The target is a DUF4878 domain-containing protein from Prevotellaceae.

Target sequence: MKNLLYLAIAFLVLSACSQASPEEEAAKAAQGYYARLLDNSPEDFLKGRVGADSLPEAYKAQLLKNYQQYMEEMVETHGGIREVRVSENTGYRDTTQNLTYVFLMLCFNDSTQEEVTVPMLNVSGEWKMK

Starting nanobody, numbered sequentially rather than by an antibody scheme: QVQLVESGGGLVQAGDSLTLSCAASGRTYSNDTMGWFRQHPGKEREFVASINTSFGLIYYADSVKGRFTISRDDVKNMVYLQMNSLKPEDTAVYYCAADYGSSSRWKNKTNLYWGQGTQVTVSS

Backbone model:
């Protein structure tokens, strides 16, 4: 009885976890993709783009080089990206283009920050960067 | 050598929508940022919007955020600016621009490539 009650309480606590809006879900997905870039997994970042599997191999190779060059530029200009957070600004939906725009905060080692906009598309229940 | 050709400008009324297009040729996909500036009569060019081709990262000037949408077709080498809810103060020559660099930070860039510009006039 006690163990079943603890399991039921734990289940209810998990079930009562946030009911995130589509904008919040999209923002967490975008943050997750950028975290992979920071963890030196640029291929996993690339897989987060809509249609990445259909891109020519030469173009994918160029994108991976571009991601590395961007990260090197951030090191040179800001000491590198320390973390990527979901911005406190609420994302918004553009129903005309079926896109969800989310805001990420790039936090740099030089103690500065930059808010960027990431267009997101839900493809069969999975959030992808557009 | 990058070449940029704008189209889609014209005379419209306040509240109308207009789509600008920019055809790019001669560019590589390497770390390009493309976007739009505009020049009001008697003023310096000002930033409007940009999109980084590698990340799809988008920046907007505060004056257009929520009304303008930038997008890109990498296969066609096209950049678009959808302008909604146009106001008389949006009247300007709109320039497509491209950057060899990897960043949408154009504050000190000196090697931007420019199109010839397209006039947008919004009557009250």
């Amino acid at each position: 009885m006690k163990n079943l009650l603890y399991l039921a309480i734990a289940f209810l606590v998990l079930s009562a976890c946030s009911q995130a809006s589509p904008e919040e879900e999209a923002a967490k997905a975008a943050q997750g993709y950028y975290a992979r870039l920071l963890d030196n997994s640029p291929e996993d970042f690339l897989k987060g783009r809509v249609g990445a599997d259909s891109l020519p191999e030469a173009y994918k190779a160029q994108l991976l080089k571009n991601y590395q060059q961007y990260m090197e530029e951030m090191v040179e200009t800001h000491g590198g990206i320390r973390e990527v957070r979901v911005s406190e600004n609420t994302g918004y939906r553009d129903t005309t283009q079926n896109l969800t725009y989310v805001f990420l905060m790039l936090c740099f080692n030089d103690s500065t920050q930059e808010e960027v906009t990431v267009p997101m598309l839900n493809v069969s229940g999975e959030w992808k960067m557009k | 050598q990058v070449q940029l050709v704008e189209s889609g400008g014209g005379l419209v009324q306040a509240g109308d929508s207009l789509t600008l297009s920019c055809a790019a040729s001669g560019r590589t996909y390497s770390n390009d940022t493309m976007g739009w500036f505009r020049q009001h009569p008697g003023k310096e060019r000002e930033f409007v919007a940009s999109i980084n081709t590698s990340f799809g990262l988008i920046y907007y000037a505060d004056s257009v955020k929520g009304r303008f949408t930038i997008s890109r077709d990498d296969v066609k080498n096209m950049v678009y600016l959808q302008m909604n809810s146009l106001k008389p103060e949006d009247t300007a020559v709109y320039y497509c621009a491209a950057d060899y660099g990897s960043s949408s930070r154009w504050k000190n860039k000196t090697n931007l490539y420019w199109g010839q510009g397209t006039q947008v006039t919004v009557s009250s």

All structures and binding outcomes here are computed predictions, with no experiment behind them.

The first design combines N52Y, I58T and R105S, and the change is predicted to hurt. In the starting nanobody, Asn52 has no steady contact, Ile58 lies against target Tyr101, Thr117 and Pro119, and Arg105 forms a salt bridge with target Glu114 and a hydrogen bond to His78. The variant has no reliable pose. Lost packing and charge pairing could both contribute, but their effects cannot be separated.

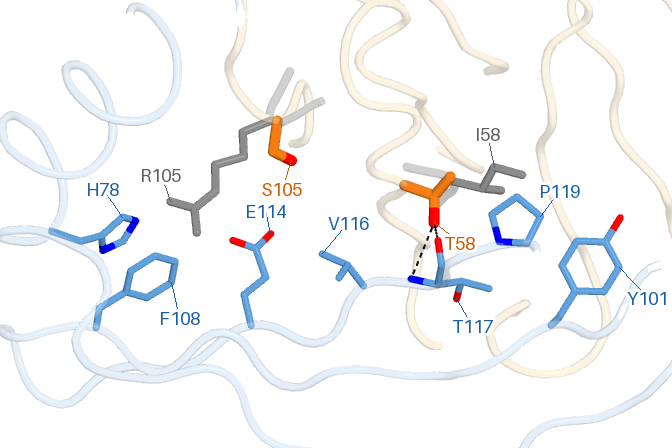
I58T and R105S near target His78, Tyr101, Glu114, Thr117 and Pro119, with old side chains gray, new ones orange and target residues blue. These views use one predicted model apiece and draw its polar contacts as dashes; the text counts only contacts that most of the models share.

With S54L, the predicted interface is likely worse than that of the current lead, still the starting nanobody. Ser54 in CDR2 hydrogen-bonds to target Asn66 and, through its backbone, to Arg49 and Tyr67. The leucine variant cannot be placed with confidence, perhaps because this site has little room.

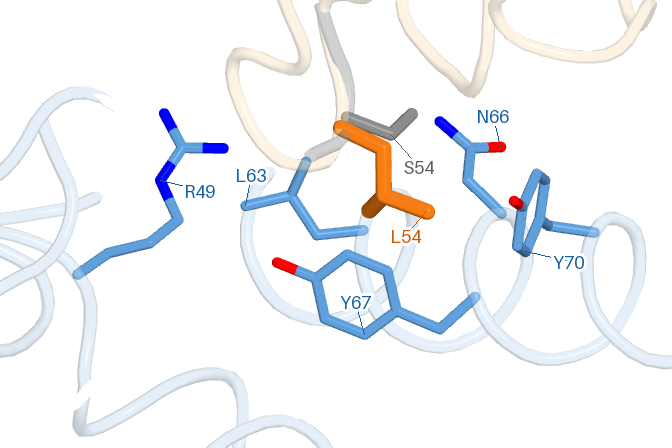
S54L laid onto the earlier pose, near target Arg49, Leu63, Asn66 and Tyr67.

The F55A variant is compared with the current lead, and its predicted binding is judged worse. Phe55 in CDR2 rests among the target's helical residues Leu37, Phe45, Tyr67 and Tyr70. A methyl group probably leaves this hydrophobic pocket underfilled, and no dependable pose emerges.

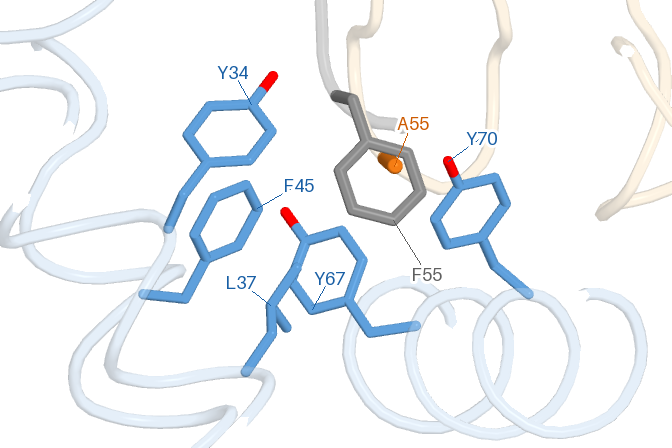
F55A among target Tyr34, Leu37, Phe45, Tyr67 and Tyr70.

The S54N substitution seems to hurt predicted binding. Asparagine could in principle hydrogen-bond to target Asn66 as serine does, yet the pose becomes uncertain. Since a polar and a nonpolar replacement both fare poorly, size is a plausible common cause.

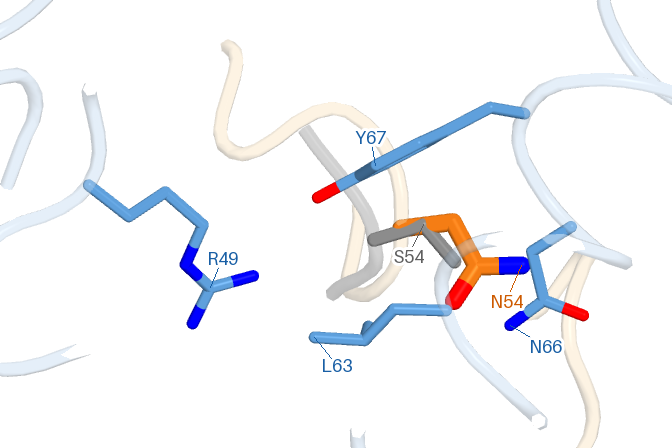
S54N laid onto the earlier pose, near target Arg49, Asn66 and Tyr67.

For F55L with S103R, the modelled interface is likely better, and this design becomes the current lead. Leu55 keeps the packing on target Phe45, Tyr67 and Tyr70 but gives up Leu37. In CDR3, Arg103 only grazes target Glu73, as serine did. Binder Ser104 gains contact with target Tyr70, while the backbone hydrogen bonds from Thr53 to target Arg49 and from Ser54 to target Tyr67 disappear. The pocket evidently accepts an aliphatic side chain, though neither substitution can be credited alone.

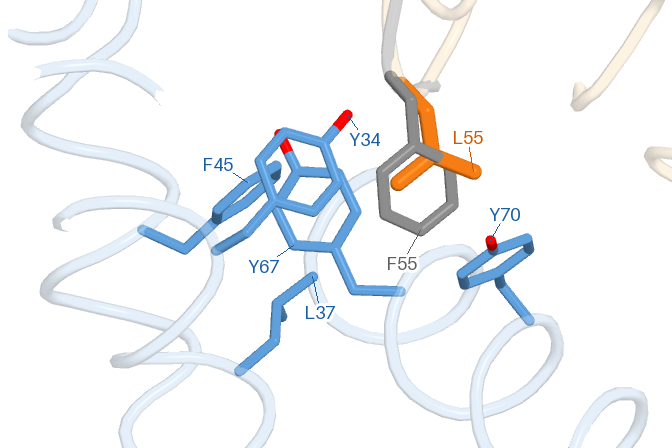
F55L among target Tyr34, Leu37, Phe45, Tyr67 and Tyr70.

The I58L variant is predicted to bind better and takes over as the current lead. Both residues pair backbone to backbone with Thr117 on a target strand and pack against Thr117 and Pro119. Leucine also reaches target Tyr101, which isoleucine no longer did in the previous lead, and binder Tyr59 gains a hydrogen bond to target Tyr70. Branching farther from the backbone may help leucine cover this surface.

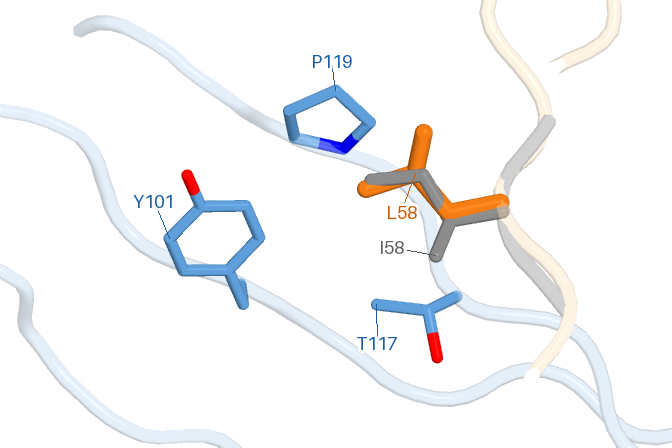
I58L beside target Tyr101, Thr117 and Pro119.

Together, L55I, L58T and R103S seem to weaken predicted binding. Ile55 gains a backbone hydrogen bond to target Tyr34 but loses Tyr67. Thr58 adds hydrogen bonds to target Thr117 but loses Tyr101. Ser103 trades arginine's packing on target Gln69 for packing on Tyr70 and hydrogen bonds to Glu73. The new polar contacts apparently do not make up for what is lost, though no one substitution can be blamed.

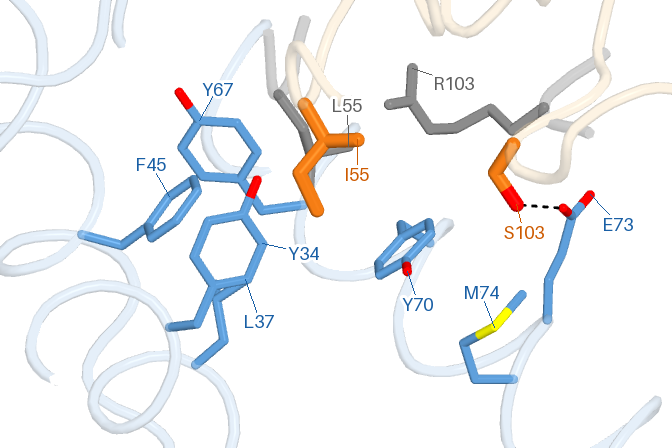
L55I and R103S near target Tyr34, Phe45, Tyr67, Tyr70 and Glu73.

With T53L, S54A and G56D, all in CDR2, the predicted interface is likely on a par with that of the current lead, which stays. Leu53 loses threonine's faint contact with target Arg49, and Asp56 is only marginally in touch with the target, like glycine before it. Ala54 still packs on target Asn66 but cannot hydrogen-bond through its side chain. Binder Ser30 picks up a bond to Asn66, possibly compensating.

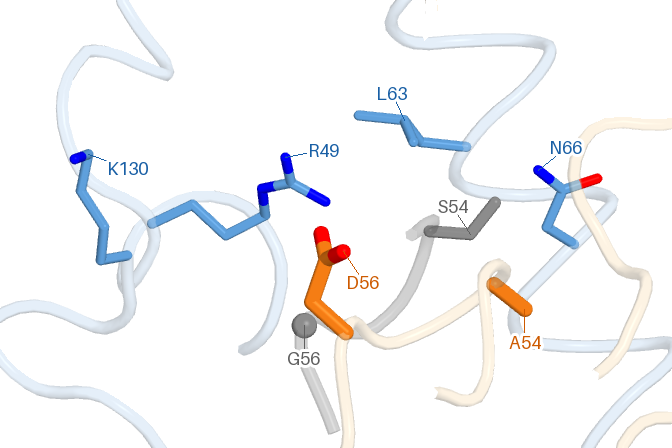
S54A and G56D near target Arg49, Leu63, Asn66 and Lys130.

G56D alone is judged far worse in predicted binding. Gly56 brushes target Thr117, Pro119 and Lys130, whereas aspartate only grazes Arg49 and forms no salt bridge. The hydrogen bonds from binder Ser54 to target Asn66 and from binder Tyr59 to target Tyr70 vanish. Aspartate may disturb the loop, but that must depend on its neighbours, since it was tolerated alongside T53L and S54A.

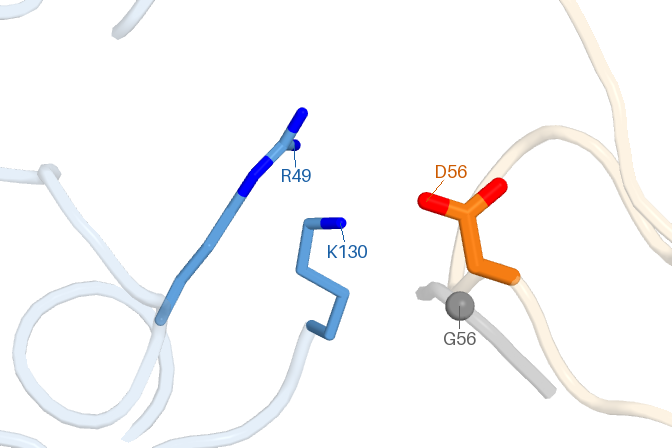
G56D near target Arg49 and Lys130.

The change to D32Q and S102Y seems to do nothing for predicted binding, so the current lead is kept. Position 32 in CDR1 has no steady contact before or after. Tyr102 in CDR3 just reaches target Glu73, where serine made no lasting contact, and binder Tyr59 loses its bond to target Tyr70. In this pose the new side chains have little to engage.

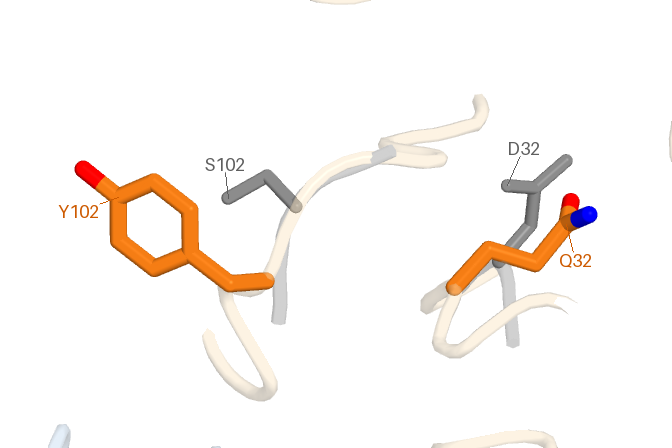
S102Y and D32Q, with no target residue close enough to be drawn.

For S54A alone, the computed interface is likely worse than that of the current lead. Alanine keeps the packing on target Asn66 but lacks the hydroxyl that bonded to it. That loss is the likely cost, with no replacement from binder Ser30 this time.

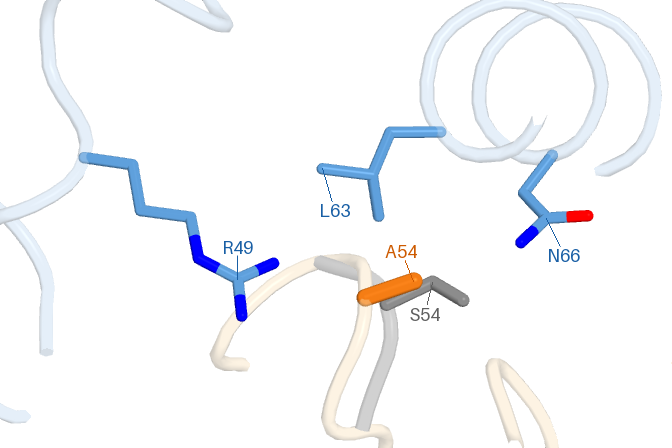
S54A near target Arg49, Leu63 and Asn66.

The variant carrying S54P, L55A and R105S is predicted to bind far worse, and it has no trustworthy pose. Proline constrains the backbone and removes the hydroxyl facing target Asn66, alanine takes bulk out of the aromatic pocket, and serine cannot form a salt bridge with target Glu114. Any of these could matter, and the result agrees with the earlier alanine at position 55.

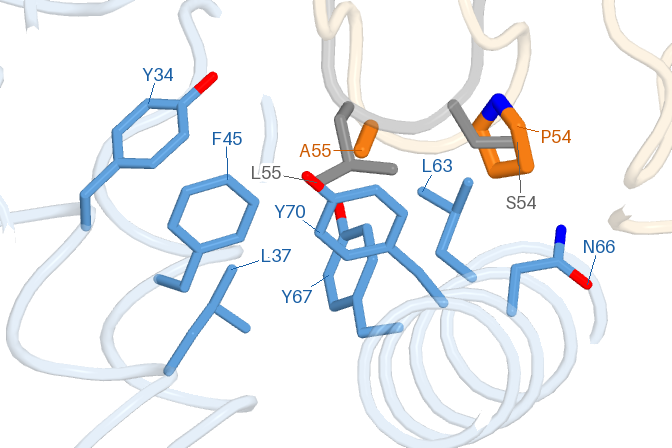
L55A and S54P near target Tyr34, Phe45, Asn66, Tyr67 and Tyr70.

L55Q with G56D seems to hurt predicted binding badly, leaving no convincing pose. Leu55 lies against target Tyr34, Phe45, Tyr67 and Tyr70, where a polar amide would probably be costly to bury. However, replacing the lightly contacting Gly56 with aspartate was already very damaging alone, so glutamine's share is unknown.

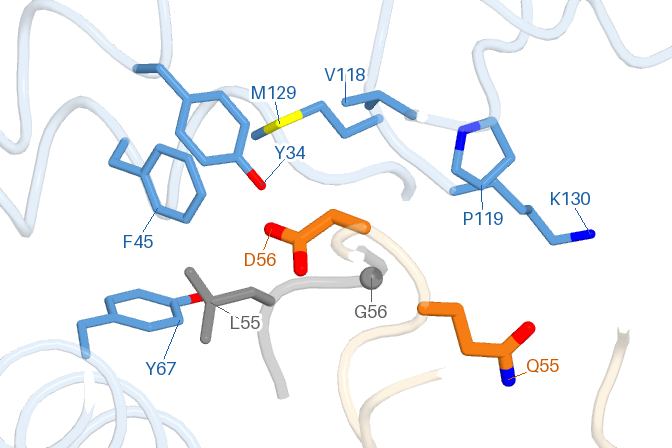
L55Q and G56D laid onto the earlier pose, near target Tyr34, Phe45, Tyr67, Pro119 and Lys130.

With D32Q, N52I and S102Y, the predicted interface is likely better, making this the current lead. Ile52 in CDR2 packs on target Tyr70, which asparagine hardly reached, and the pose shifts. Tyr102 now lies across target Gln69, Tyr70 and Glu73, with hydrogen bonds to Glu73 and the Asn66 backbone, while Gln32 only skims the surface. Binder Tyr59 and Ser104 gain bonds to target Glu114, and Ser54 loses its bond to target Asn66. Because the other two substitutions were neutral as a pair, N52I makes the difference in this background, perhaps by favoring a pose that Tyr102 can exploit.

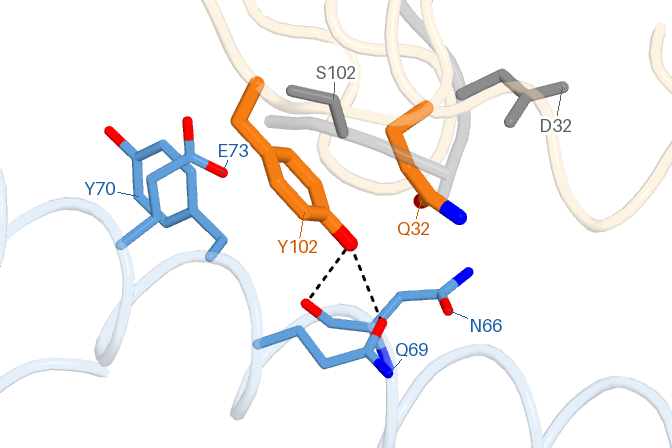
S102Y and D32Q near target Asn66, Gln69, Tyr70 and Glu73, with the old binder laid onto the new pose.

The G56A and L58V variant is judged far worse than the current lead in predicted binding. Ala56, like glycine, makes only glancing contacts. Val58 keeps the backbone pairing with target Thr117 but falls short of Tyr101, as threonine did. Binder Ile52 also loses target Tyr70, and binder Tyr59 its bond to target Glu114. Either the shorter side chain at 58 or reduced flexibility at 56 could be responsible.

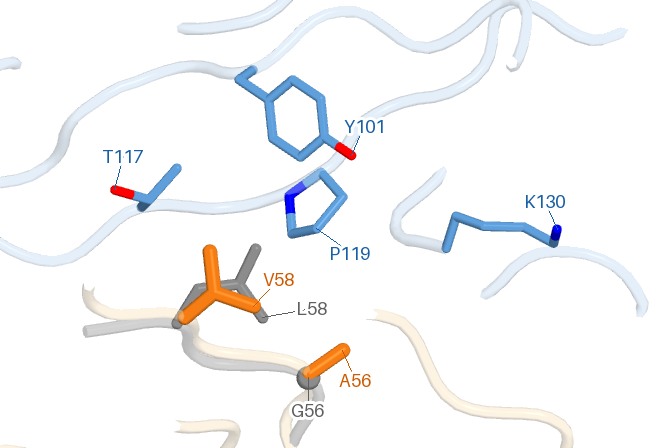
L58V and G56A near target Tyr101, Thr117, Pro119 and Lys130.

The L57D substitution seems to weaken predicted binding severely. Leu57 in CDR2 bridges target Tyr34 on a helix and Val116 on a strand. Aspartate would put a charge against these largely nonpolar side chains, which probably explains why no reliable pose is found.

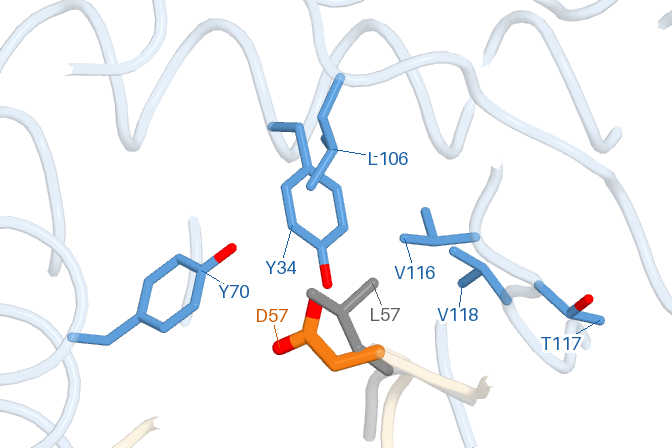
L57D laid onto the earlier pose, near target Tyr34, Tyr70, Leu106 and Val116.

For T53L, S54A and G101S, the modelled interface is likely better, and this design becomes the current lead. Position 53 has no steady contact either way, Ala54 packs on target Asn66 as serine did, and Ser101 in CDR3 grazes target Glu73 like the glycine it replaces. Ser54 had already lost its hydrogen bond, so alanine may now cost little. Framework Arg72 gains a bond to the backbone of target Lys130, but the substituted residues' own contacts do not explain the improvement.

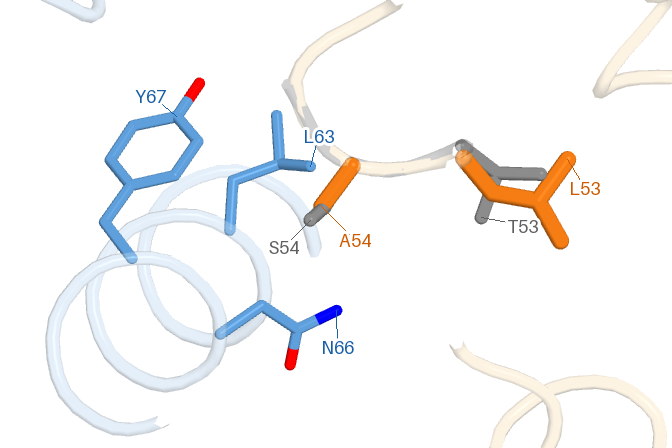
S54A and T53L near target Leu63, Asn66 and Tyr67.

This last design is the best overall, with a confidently modelled interface and far better predicted binding than the start. It carries D32Q, N52I, T53L, S54A, F55L, I58L, G101S, S102Y and S103R.

Final sequence: QVQLVESGGGLVQAGDSLTLSCAASGRTYSNQTMGWFRQHPGKEREFVASIILALGLLYYADSVKGRFTISRDDVKNMVYLQMNSLKPEDTAVYYCAADYSYRSRWKNKTNLYWGQGTQVTVSS

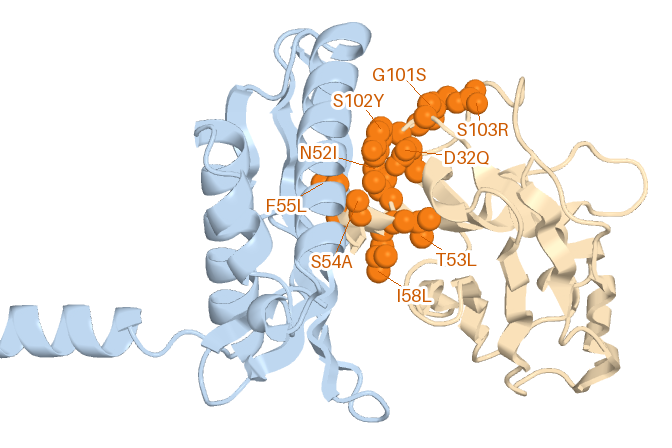
The whole final complex, with the target pale blue, the binder pale orange and side chains that differ from the start as orange spheres.

The predictions favor a hydrophobic CDR2 spanning the target's helices and strand. Binder Leu55 fills the pocket of target Tyr34, Phe45, Tyr67 and Tyr70, while Leu57 covers target Tyr34 and Val116. Leu58 pairs with the backbone of target Thr117 and reaches Tyr101 and Pro119. Ile52 and Tyr102 both pack on target Tyr70, with Tyr102 extending over Gln69 and Glu73. Position 54 suits a small residue, serine where it can bond to target Asn66, and glycine is the safest choice at 56.

Polar contacts complete the modelled interface. Binder Tyr59 and Ser104 hydrogen-bond to target Glu114, and framework Lys65 and Asp74 form salt bridges with target Glu115 and Arg49 respectively, though none of these positions was varied. The predictions argue against leucine or asparagine at 54, alanine at 55, aspartate at 57, and aspartate introduced alone at 56. Shorter side chains at 58 and serine at 105 also look unfavorable, but were seen only in combination with other substitutions.